Interviewer: The target is an SMI1 / KNR4 family protein from Eubacteriales, with this sequence: MWNKKLQEIKKMNAIFGEEINDGATEKDIQRFLEEIGDVISEEYLHPYINVLKRVNGLEFNGFILYGIDSTLLNNEPKQPINGFIDNNRVWHENEWQRKYIFFGDSNTSWYTYDLLTNKYYELDKPSGEIVDEFDNIDLLVDKLFGDALQ

The starting minibinder is: SEEVIRKSIAFYAEAMSIHDSGAMTLDELIDYLEKRAKEVFGEQGKELFRKYAYIFLNSPGTPISFKSFILSFLFSVLKYFSQ

Predicted structure:
């Protein structure tokens, strides 16, 4: 679904000698889950973990998909990672944002899962108004990559 | 075209070299690179550079790096001139 877009992003970076991050290893994922503990139920993280196995965080044209925080990784990432845990901590400083899990952002949007409605949303920054909605994380990620490639 | 790609790679190398060396302030570097963008890519290159420079300087949330700014500009150049 979004794999073709990821390969295009990889190709574009390669023109300038830049690389995108590899997928997270099973060891990286284990440390990530241990650090989160029971703060976020694994049920909500399982789809995101599948994304991480393909690419551990990405930035392209100011569109950011979070990855496993660099302090938890055994190996230096090819690109600096905007960490999932760190970014959710920052966004959750605002009370209304605590019902969301944040997977990425851009200058204009947050890419999220709403724990109350069980839907994925693109939210307007800073208003929190719903710009788009998705049934699964693969559609959310596809939208993020699509916007980045525009 | 290959020519636009070569010019873009050269522009990237110059921009990053000056930035990493600290030879100019950020404002001086942006002004210099805007002129370079016009010289290398013409008026449309200048306008694309201005667009991404504005975003870089005025980002209201998560800041983007200088590298991301230059790459974003150059990706837009490659897209515009790919026809």
């Amino acid at each position: 679904m979004w794999n073709k877009k990821l390969q295009e992003i990889k190709k574009m970076n390669a023109i300038f000698g830049e690389e995108i991050n590899d997928g997270a290893t099973e060891k990286d994922i284990q440390r990530f889950l241990e650090e989160i503990g029971d703060v976020i139920s694994e049920e909500y993280l399982h789809p995101y973990i599948n994304v991480l196995k393909r690419v551990n965080g990405l930035e392209f044209n100011g569109f950011i998909l979070y990855g496993i925080d660099s302090t938890l990784l055994n190996n230096e990432p090819k690109q600096p990672i905007n960490g999932f845990i760190d970014n959710n901590r920052v966004w959750h400083e605002n009370e209304w944002q605590r019902k969301y899990i944040f997977f990425g952002d851009s200058n204009t949007s947050w890419y999220t899962y709403d724990l109350l409605t069980n839907k994925y949303y693109e939210l307007d920054k800073p208003s929190g108004e719903i710009v788009d909605e998705f049934d699964n994380i693969d559609l959310l990620v596809d939208k993020l990559f699509g916007d980045a490639l525009q | 075209s290959e020519e636009v790609i070569r010019k873009s790679i050269a522009f990237y190398a110059e921009a990053m070299s000056i930035h990493d060396s600290g030879a100019m302030t950020l404002d001086e570097l942006i002004d210099y690179l805007e002129k370079r963008a016009k010289e290398v890519f013409g008026e449309q290159g200048k306008e694309l550079f201005r667009k991404y420079a504005y975003i870089f300087l005025n980002s209201p949330g998560t800041p983007i790096s200088f590298k991301s700014f230059i790459l974003s500009f150059l990706f837009s150049v490659l897209k515009y001139f790919s026809q």

Designer: Every structure here, and every gain, loss or tie, is a computed estimate rather than a measurement.

Interviewer: What does Lys67→Met do in the binder's fourth helix?

Designer: The modelled interaction gets weaker. Lys67 packs against the target's Glu18 and forms a salt bridge with it, while methionine only grazes that residue and target Pro80. The missing positive charge is the likely cause, and lysine stays.

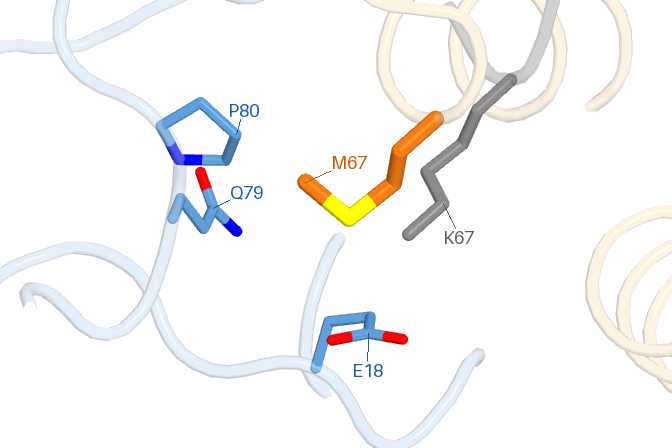
Lys67→Met near target Glu18, Gln79 and Pro80, with the old side chain gray, the new one orange and target residues blue. Throughout, dashed lines are the polar contacts of just the one model drawn; the text follows the consensus of the predictions, so the two can differ.

Interviewer: And Lys79→Leu, further along that helix?

Designer: The prediction is essentially unchanged. Leucine trades lysine's contact with target Gln150 for hydrophobic packing on Met12 and Leu149. Binder Leu71 and Leu78 also gain contacts, but binder Thr62 loses its own. These changes may cancel, and the starting design remains the incumbent, the best so far.

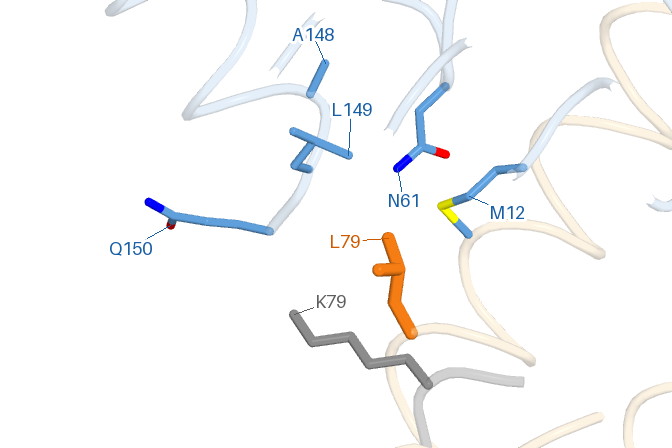
Lys79→Leu with target Met12, Leu149 and Gln150.

Interviewer: What about Leu74→Phe, in the same helix?

Designer: That brings a large predicted loss, so it is dropped. Both side chains pack on target Phe16, so the contacts don't explain it. A rigid ring may be too bulky for this space.

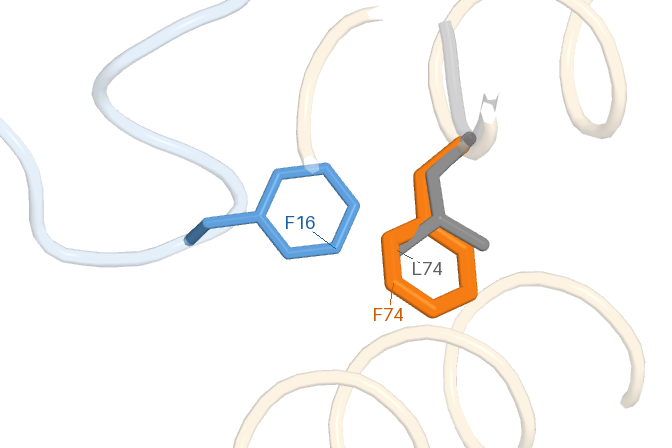
Leu74→Phe beside target Phe16.

Interviewer: How does Ser72→Gly fare, also in helix four?

Designer: Predicted binding weakens, and serine stays. It hydrogen-bonds to target Asn61 and packs against it, whereas glycine scarcely reaches it, although binder Tyr52 picks up a hydrogen bond there. Glycine's flexibility may also unsettle the helix.

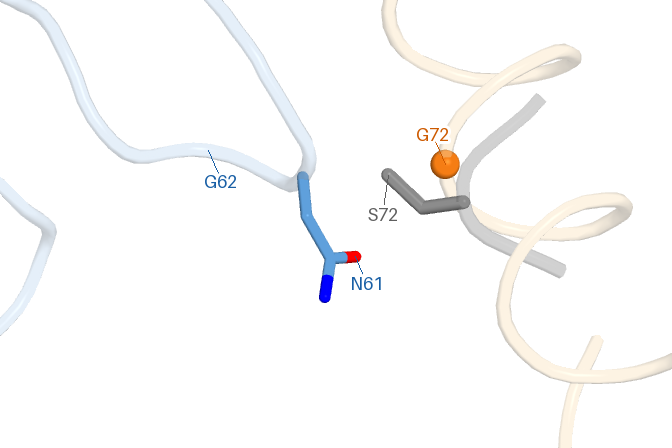
Ser72→Gly near target Asn61 and Gly62.

Interviewer: What happens with Tyr12→Lys, in the first helix?

Designer: The modelled interaction gets stronger, making this the incumbent. Tyrosine packs on target Phe16 and hydrogen-bonds to Glu18. Lysine keeps that packing, adds a hydrogen bond to the Phe16 backbone and forms a salt bridge with Glu18. A long carbon chain with a charged tip plausibly suits an aromatic residue lying near an acidic one. Elsewhere, binder Leu71 gains contact with target Glu18, while binder Ser72 stops packing on target Asn61.

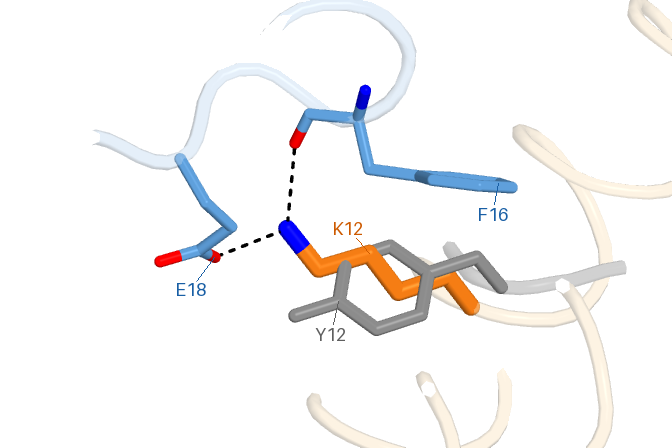
Tyr12→Lys with target Phe16 and Glu18.

Interviewer: And Ser59→Tyr + Pro63→Phe, in the loop before helix four?

Designer: Together they give a predicted gain, and both join Lys12 in the incumbent. Tyr59 replaces serine's hydrogen bond to target Asn107 with packing. Phe63 lies against target Gly62, where proline only brushed Asn82. Binder Thr62 shifts from the target's Ile64 and Asp105 to its Gly62 and Asn107, and the binder's Ile64 now meets the target's Ile64. Rings can lie well against amides and exposed glycine backbone, which may help, but neither substitution can be credited alone.

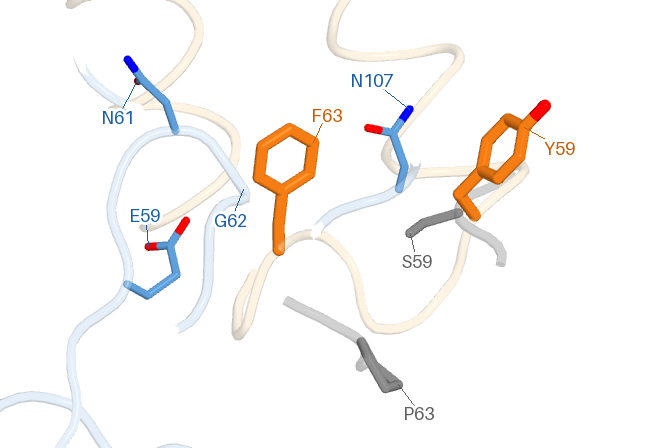
Ser59→Tyr + Pro63→Phe near target Gly62 and Asn107, with the old binder laid onto the new pose.

Interviewer: What comes of Ile64→Glu + Phe75→Asp, in the loop and helix four?

Designer: The modelled interaction becomes much weaker, and the pair is discarded. Binder Ile64 packs on the target's Glu59, Ile64 and Ile81, while glutamate makes only glancing contacts. Phe75 spans target Met12, Asn13, Phe16, Phe60 and Asn61, of which aspartate keeps only Met12 and Phe60. Putting charges into these largely hydrophobic sites is probably costly, though the shares can't be separated.

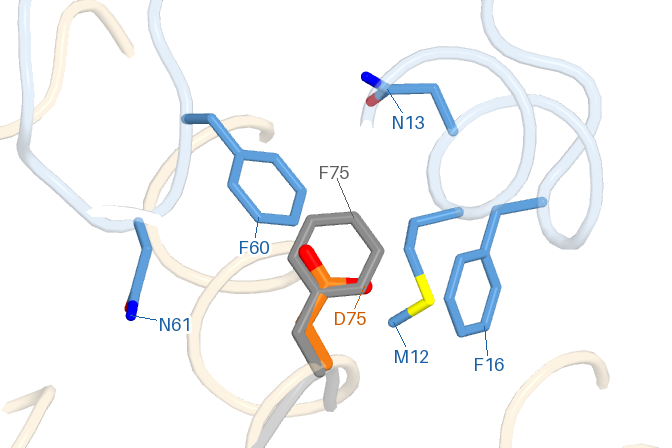
Phe75→Asp among target Met12, Asn13, Phe16, Phe60 and Asn61.

Interviewer: How about Ile64→Trp + Ser72→Glu?

Designer: The predicted loss is large, so neither is kept. Tryptophan hydrogen-bonds to target Glu59 and packs on Pro80, but leaves both target isoleucines. Glu72 reaches target Asn61 and bonds to its backbone, yet sits close to the like charge of Glu59. Binder Tyr59, Thr62 and Phe63 all lose contacts too. Bulk, repulsion or both could be responsible.

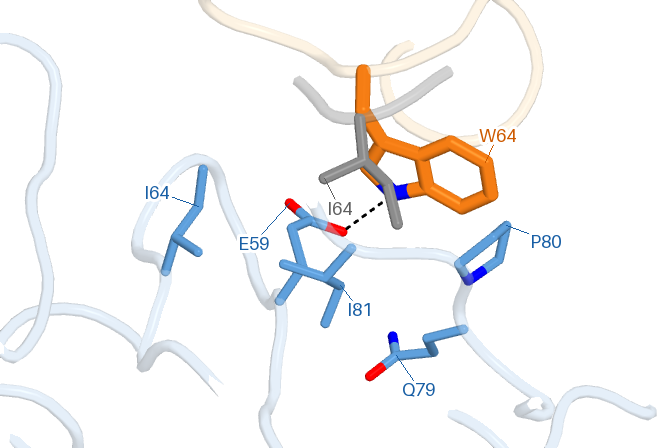
Ile64→Trp with target Glu59, Ile64, Pro80 and Ile81.

Interviewer: And Leu71→Ile + Leu78→Tyr, both in helix four?

Designer: The estimate holds level. Ile71 keeps leucine's packing on target Phe16 and Glu18, while Tyr78 moves from Ile15 and Phe16 to Met12. Other contacts shuffle: binder Ile5 gains target Ile15, for example, while binder Ile9 and Lys12 stop packing on Phe16. It looks like an even exchange, and the incumbent stands.

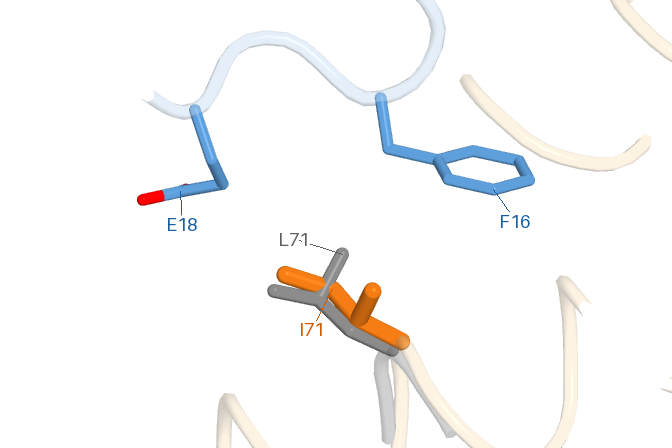
Leu71→Ile beside target Phe16 and Glu18.

Interviewer: What does Ser8→Ala + Gln44→Lys do, in helices one and three?

Designer: There is no clear predicted change, and neither carries forward. Alanine packs on target Phe16 as serine does, suggesting the hydroxyl is dispensable. Binder position 44 has no lasting target contact with either side chain.

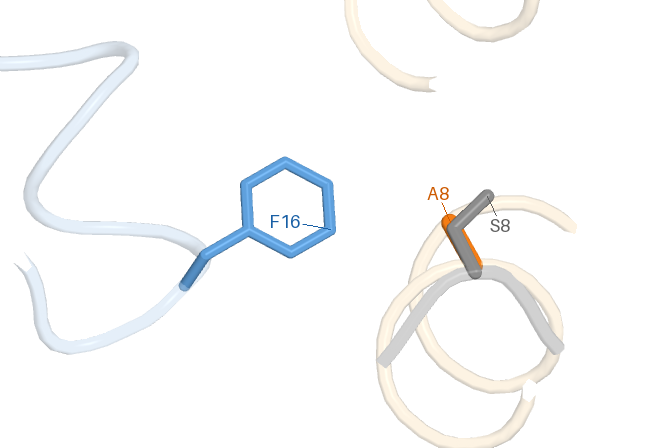
Ser8→Ala beside target Phe16.

Interviewer: And His19→Tyr + Ile64→Pro, in helix one and the loop?

Designer: Modelled binding stays about the same, so the incumbent remains. Neither residue at binder position 19 steadily touches the target. Pro64 keeps target Glu59 but loses both target isoleucines, and binder Tyr59 leaves target Asn107. The contacts don't explain why this is tolerated, though proline might compensate by stiffening the loop.

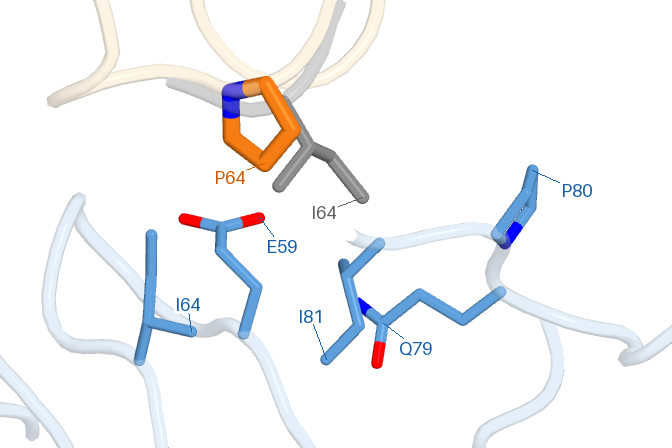
Ile64→Pro near target Glu59, Ile64 and Ile81.

Interviewer: What about Ile64→Leu alone?

Designer: That gives a predicted loss, and isoleucine stays. Leucine keeps target Glu59 but swaps the target's Ile64 and Ile81 for Pro80 and Asn82. The proline variant also gives up those isoleucines, so that is unlikely to be the whole reason. Isoleucine and proline both restrict the backbone more than leucine, so loop shape may matter.

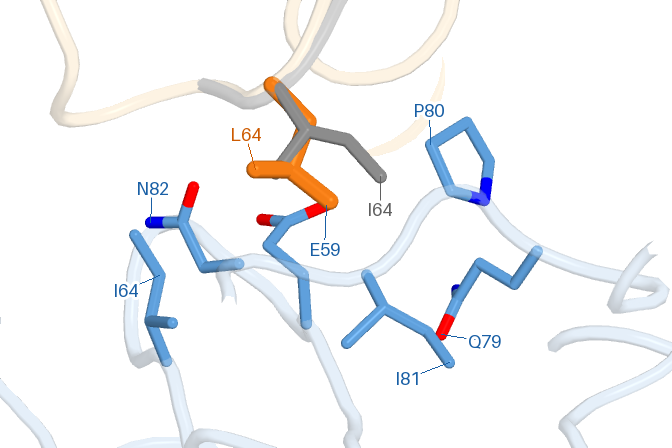
Ile64→Leu with target Glu59, Ile64, Pro80, Ile81 and Asn82.

Interviewer: How does Ser68→Ile turn out, in helix four?

Designer: The modelled interaction gets far weaker, and serine is retained. Its hydroxyl hydrogen-bonds to target Glu59, whereas isoleucine can only press a hydrophobic group against that acid. The loop rearranges too: binder Ile64 gains a backbone hydrogen bond to Glu59 but leaves the target's isoleucines, and binder Thr62 loses target Asn107. The site appears to need something small and polar.

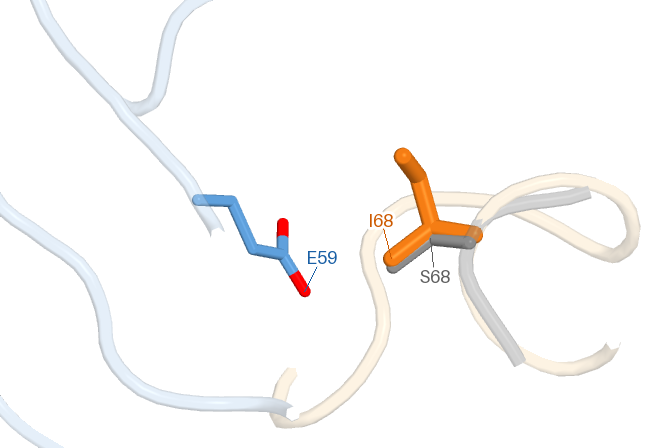
Ser68→Ile beside target Glu59.

Interviewer: And Ser72→Ala?

Designer: It is a predicted tie, so serine stays. In the incumbent, Ser72 only skims target Glu59, Asn61 and Gly62, and alanine packs on Asn61. The hydroxyl seems unnecessary here, which hints that glycine's earlier loss comes from flexibility or from having no side chain.

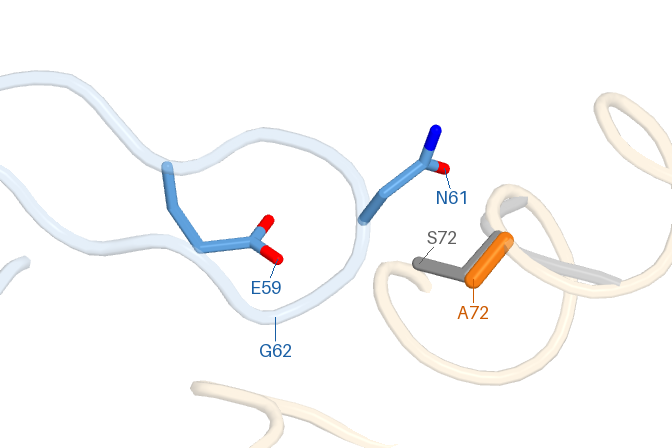
Ser72→Ala near target Glu59, Asn61 and Gly62.

Interviewer: What happens with Leu71→Lys?

Designer: Binding is predicted to weaken, and leucine is kept. Lysine gains a hydrogen bond to target Asn13 and still touches Glu18, though without a salt bridge. It loses the packing on target Phe16 that both leucine and isoleucine provide, which probably matters more.

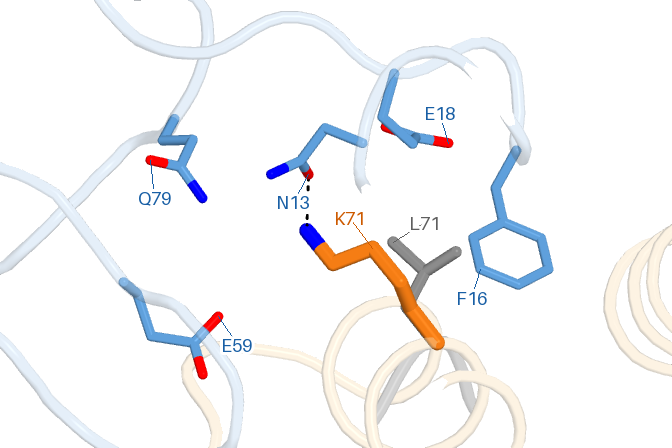
Leu71→Lys among target Asn13, Phe16 and Glu18.

Interviewer: And Leu57→Lys, in helix three?

Designer: The computed effect is neutral, and it isn't adopted. Neither side chain makes a steady target contact, so the new charge has no apparent partner there. Binder Ser72 gains packing on target Asn61, while the two chains' Ile64 residues separate.

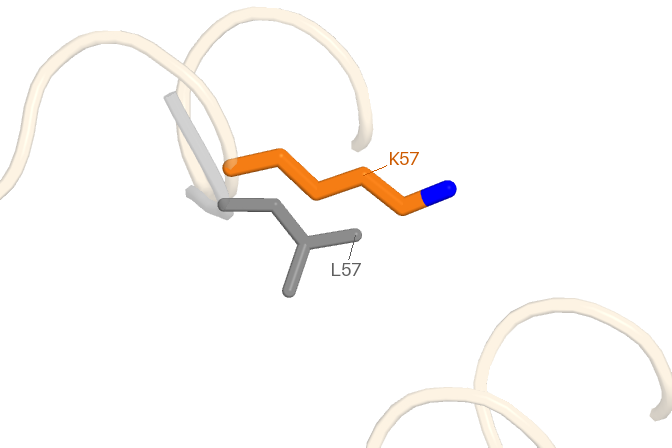
Leu57→Lys, with no target residue close enough to be drawn.

Interviewer: What does Leu74→Met do?

Designer: The modelled interaction hardly moves, leaving the incumbent in place. Methionine packs on target Phe16 just as leucine does. Set beside phenylalanine's large predicted loss, this suggests room for a flexible hydrophobic chain but not a ring.

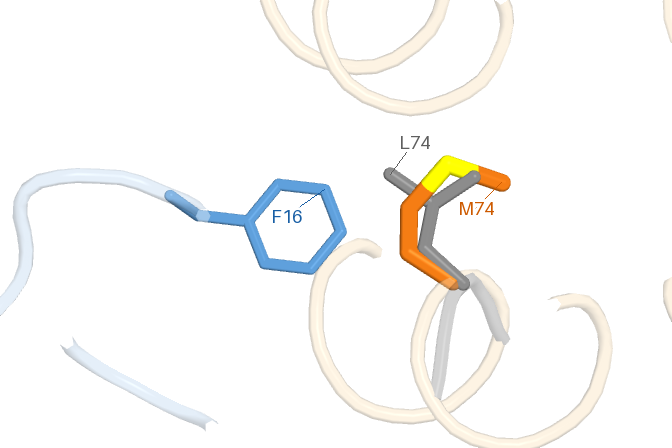
Leu74→Met beside target Phe16.

Interviewer: How about Ser72→Thr?

Designer: No real difference is predicted, and it isn't carried forward. Threonine packs on target Asn61, much as alanine does. Several small, uncharged side chains seem to serve equally well.

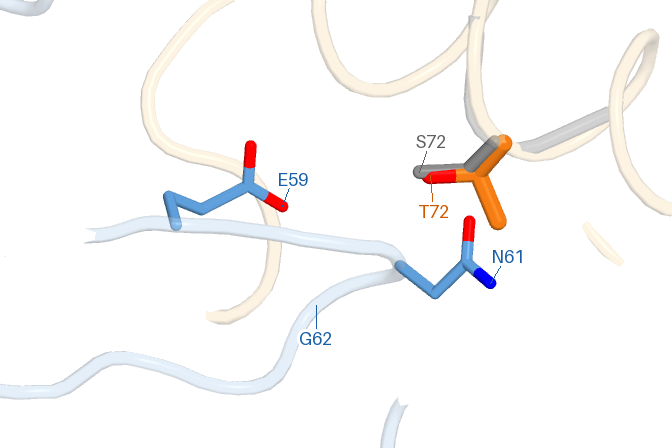
Ser72→Thr near target Glu59, Asn61 and Gly62.

Interviewer: And Phe63→Gln + Leu74→Gln?

Designer: The result is a steep predicted loss, and both are dropped. Gln63 gives up the ring's packing on target Gly62 and only brushes Asn82. Gln74 still touches target Phe16, but brings a polar amide to a hydrophobic spot. Binder Tyr59 gains hydrogen bonds to target Gly62 and Asp105, while binder Thr62 loses its packing and binder Lys12 loses its bond to the Phe16 backbone. Either substitution could drive the decline.

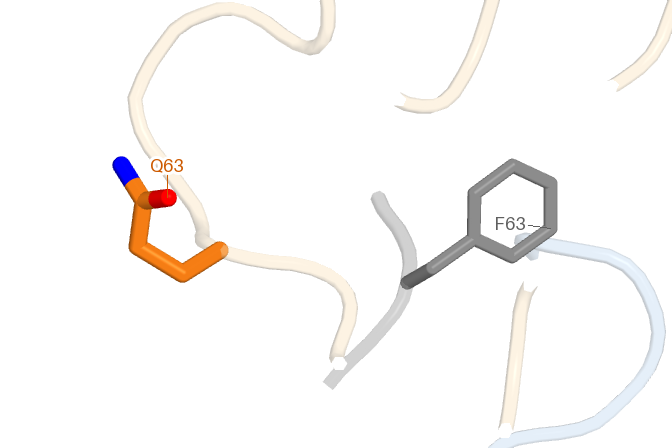
Phe63→Gln, with the old binder laid onto the new pose and no target residue close enough to be drawn.

Interviewer: Which design comes out best overall?

Designer: The one carrying Tyr12→Lys + Ser59→Tyr + Pro63→Phe. Its modelled interaction is much stronger than the starting design's, and its interface is predicted with confidence.

Its sequence is: SEEVIRKSIAFKAEAMSIHDSGAMTLDELIDYLEKRAKEVFGEQGKELFRKYAYIFLNYPGTFISFKSFILSFLFSVLKYFSQ

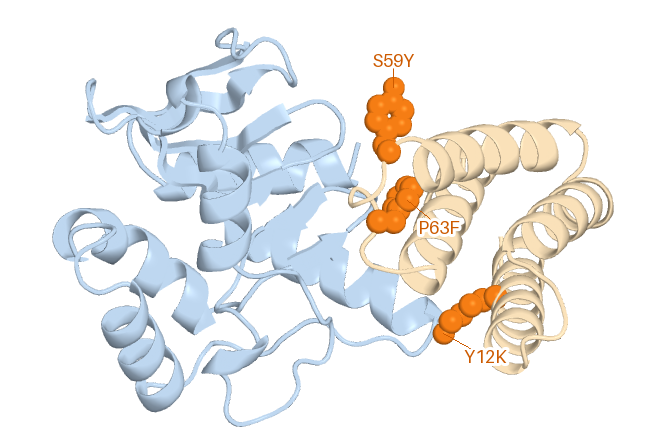
The whole final complex, with the target pale blue, the binder pale orange and the side chains that differ from the start as orange spheres.

Interviewer: So what does this target want from a binder?

Designer: The predictions favor a hydrophobic cluster around target Phe16, with charged and polar partners beside it. Binder Ser8, Ile9, Leu71, Leu74, Phe75 and Leu78 surround that ring, with Phe75 also reaching target Met12 and Phe60. Position 71 does best with an aliphatic side chain, and 74 with leucine or methionine. Target Glu18 favors lysines at binder positions 12 and 67, and target Glu59 a small hydrogen-bond donor at 68. Binder position 72 suits serine, alanine or threonine.

In the binder's loop, the predictions favor Tyr59 and Phe63 as a pair, against target Asn107 and Gly62, with isoleucine at 64, where proline also appears tolerable.

They argue against removing the charge at binder position 67, and against a ring at 74, isoleucine at 68, lysine at 71, glycine at 72 or leucine at 64. On evidence from paired substitutions only, they also disfavor acids at 64, 72 and 75, tryptophan at 64, and glutamine at 63 and 74.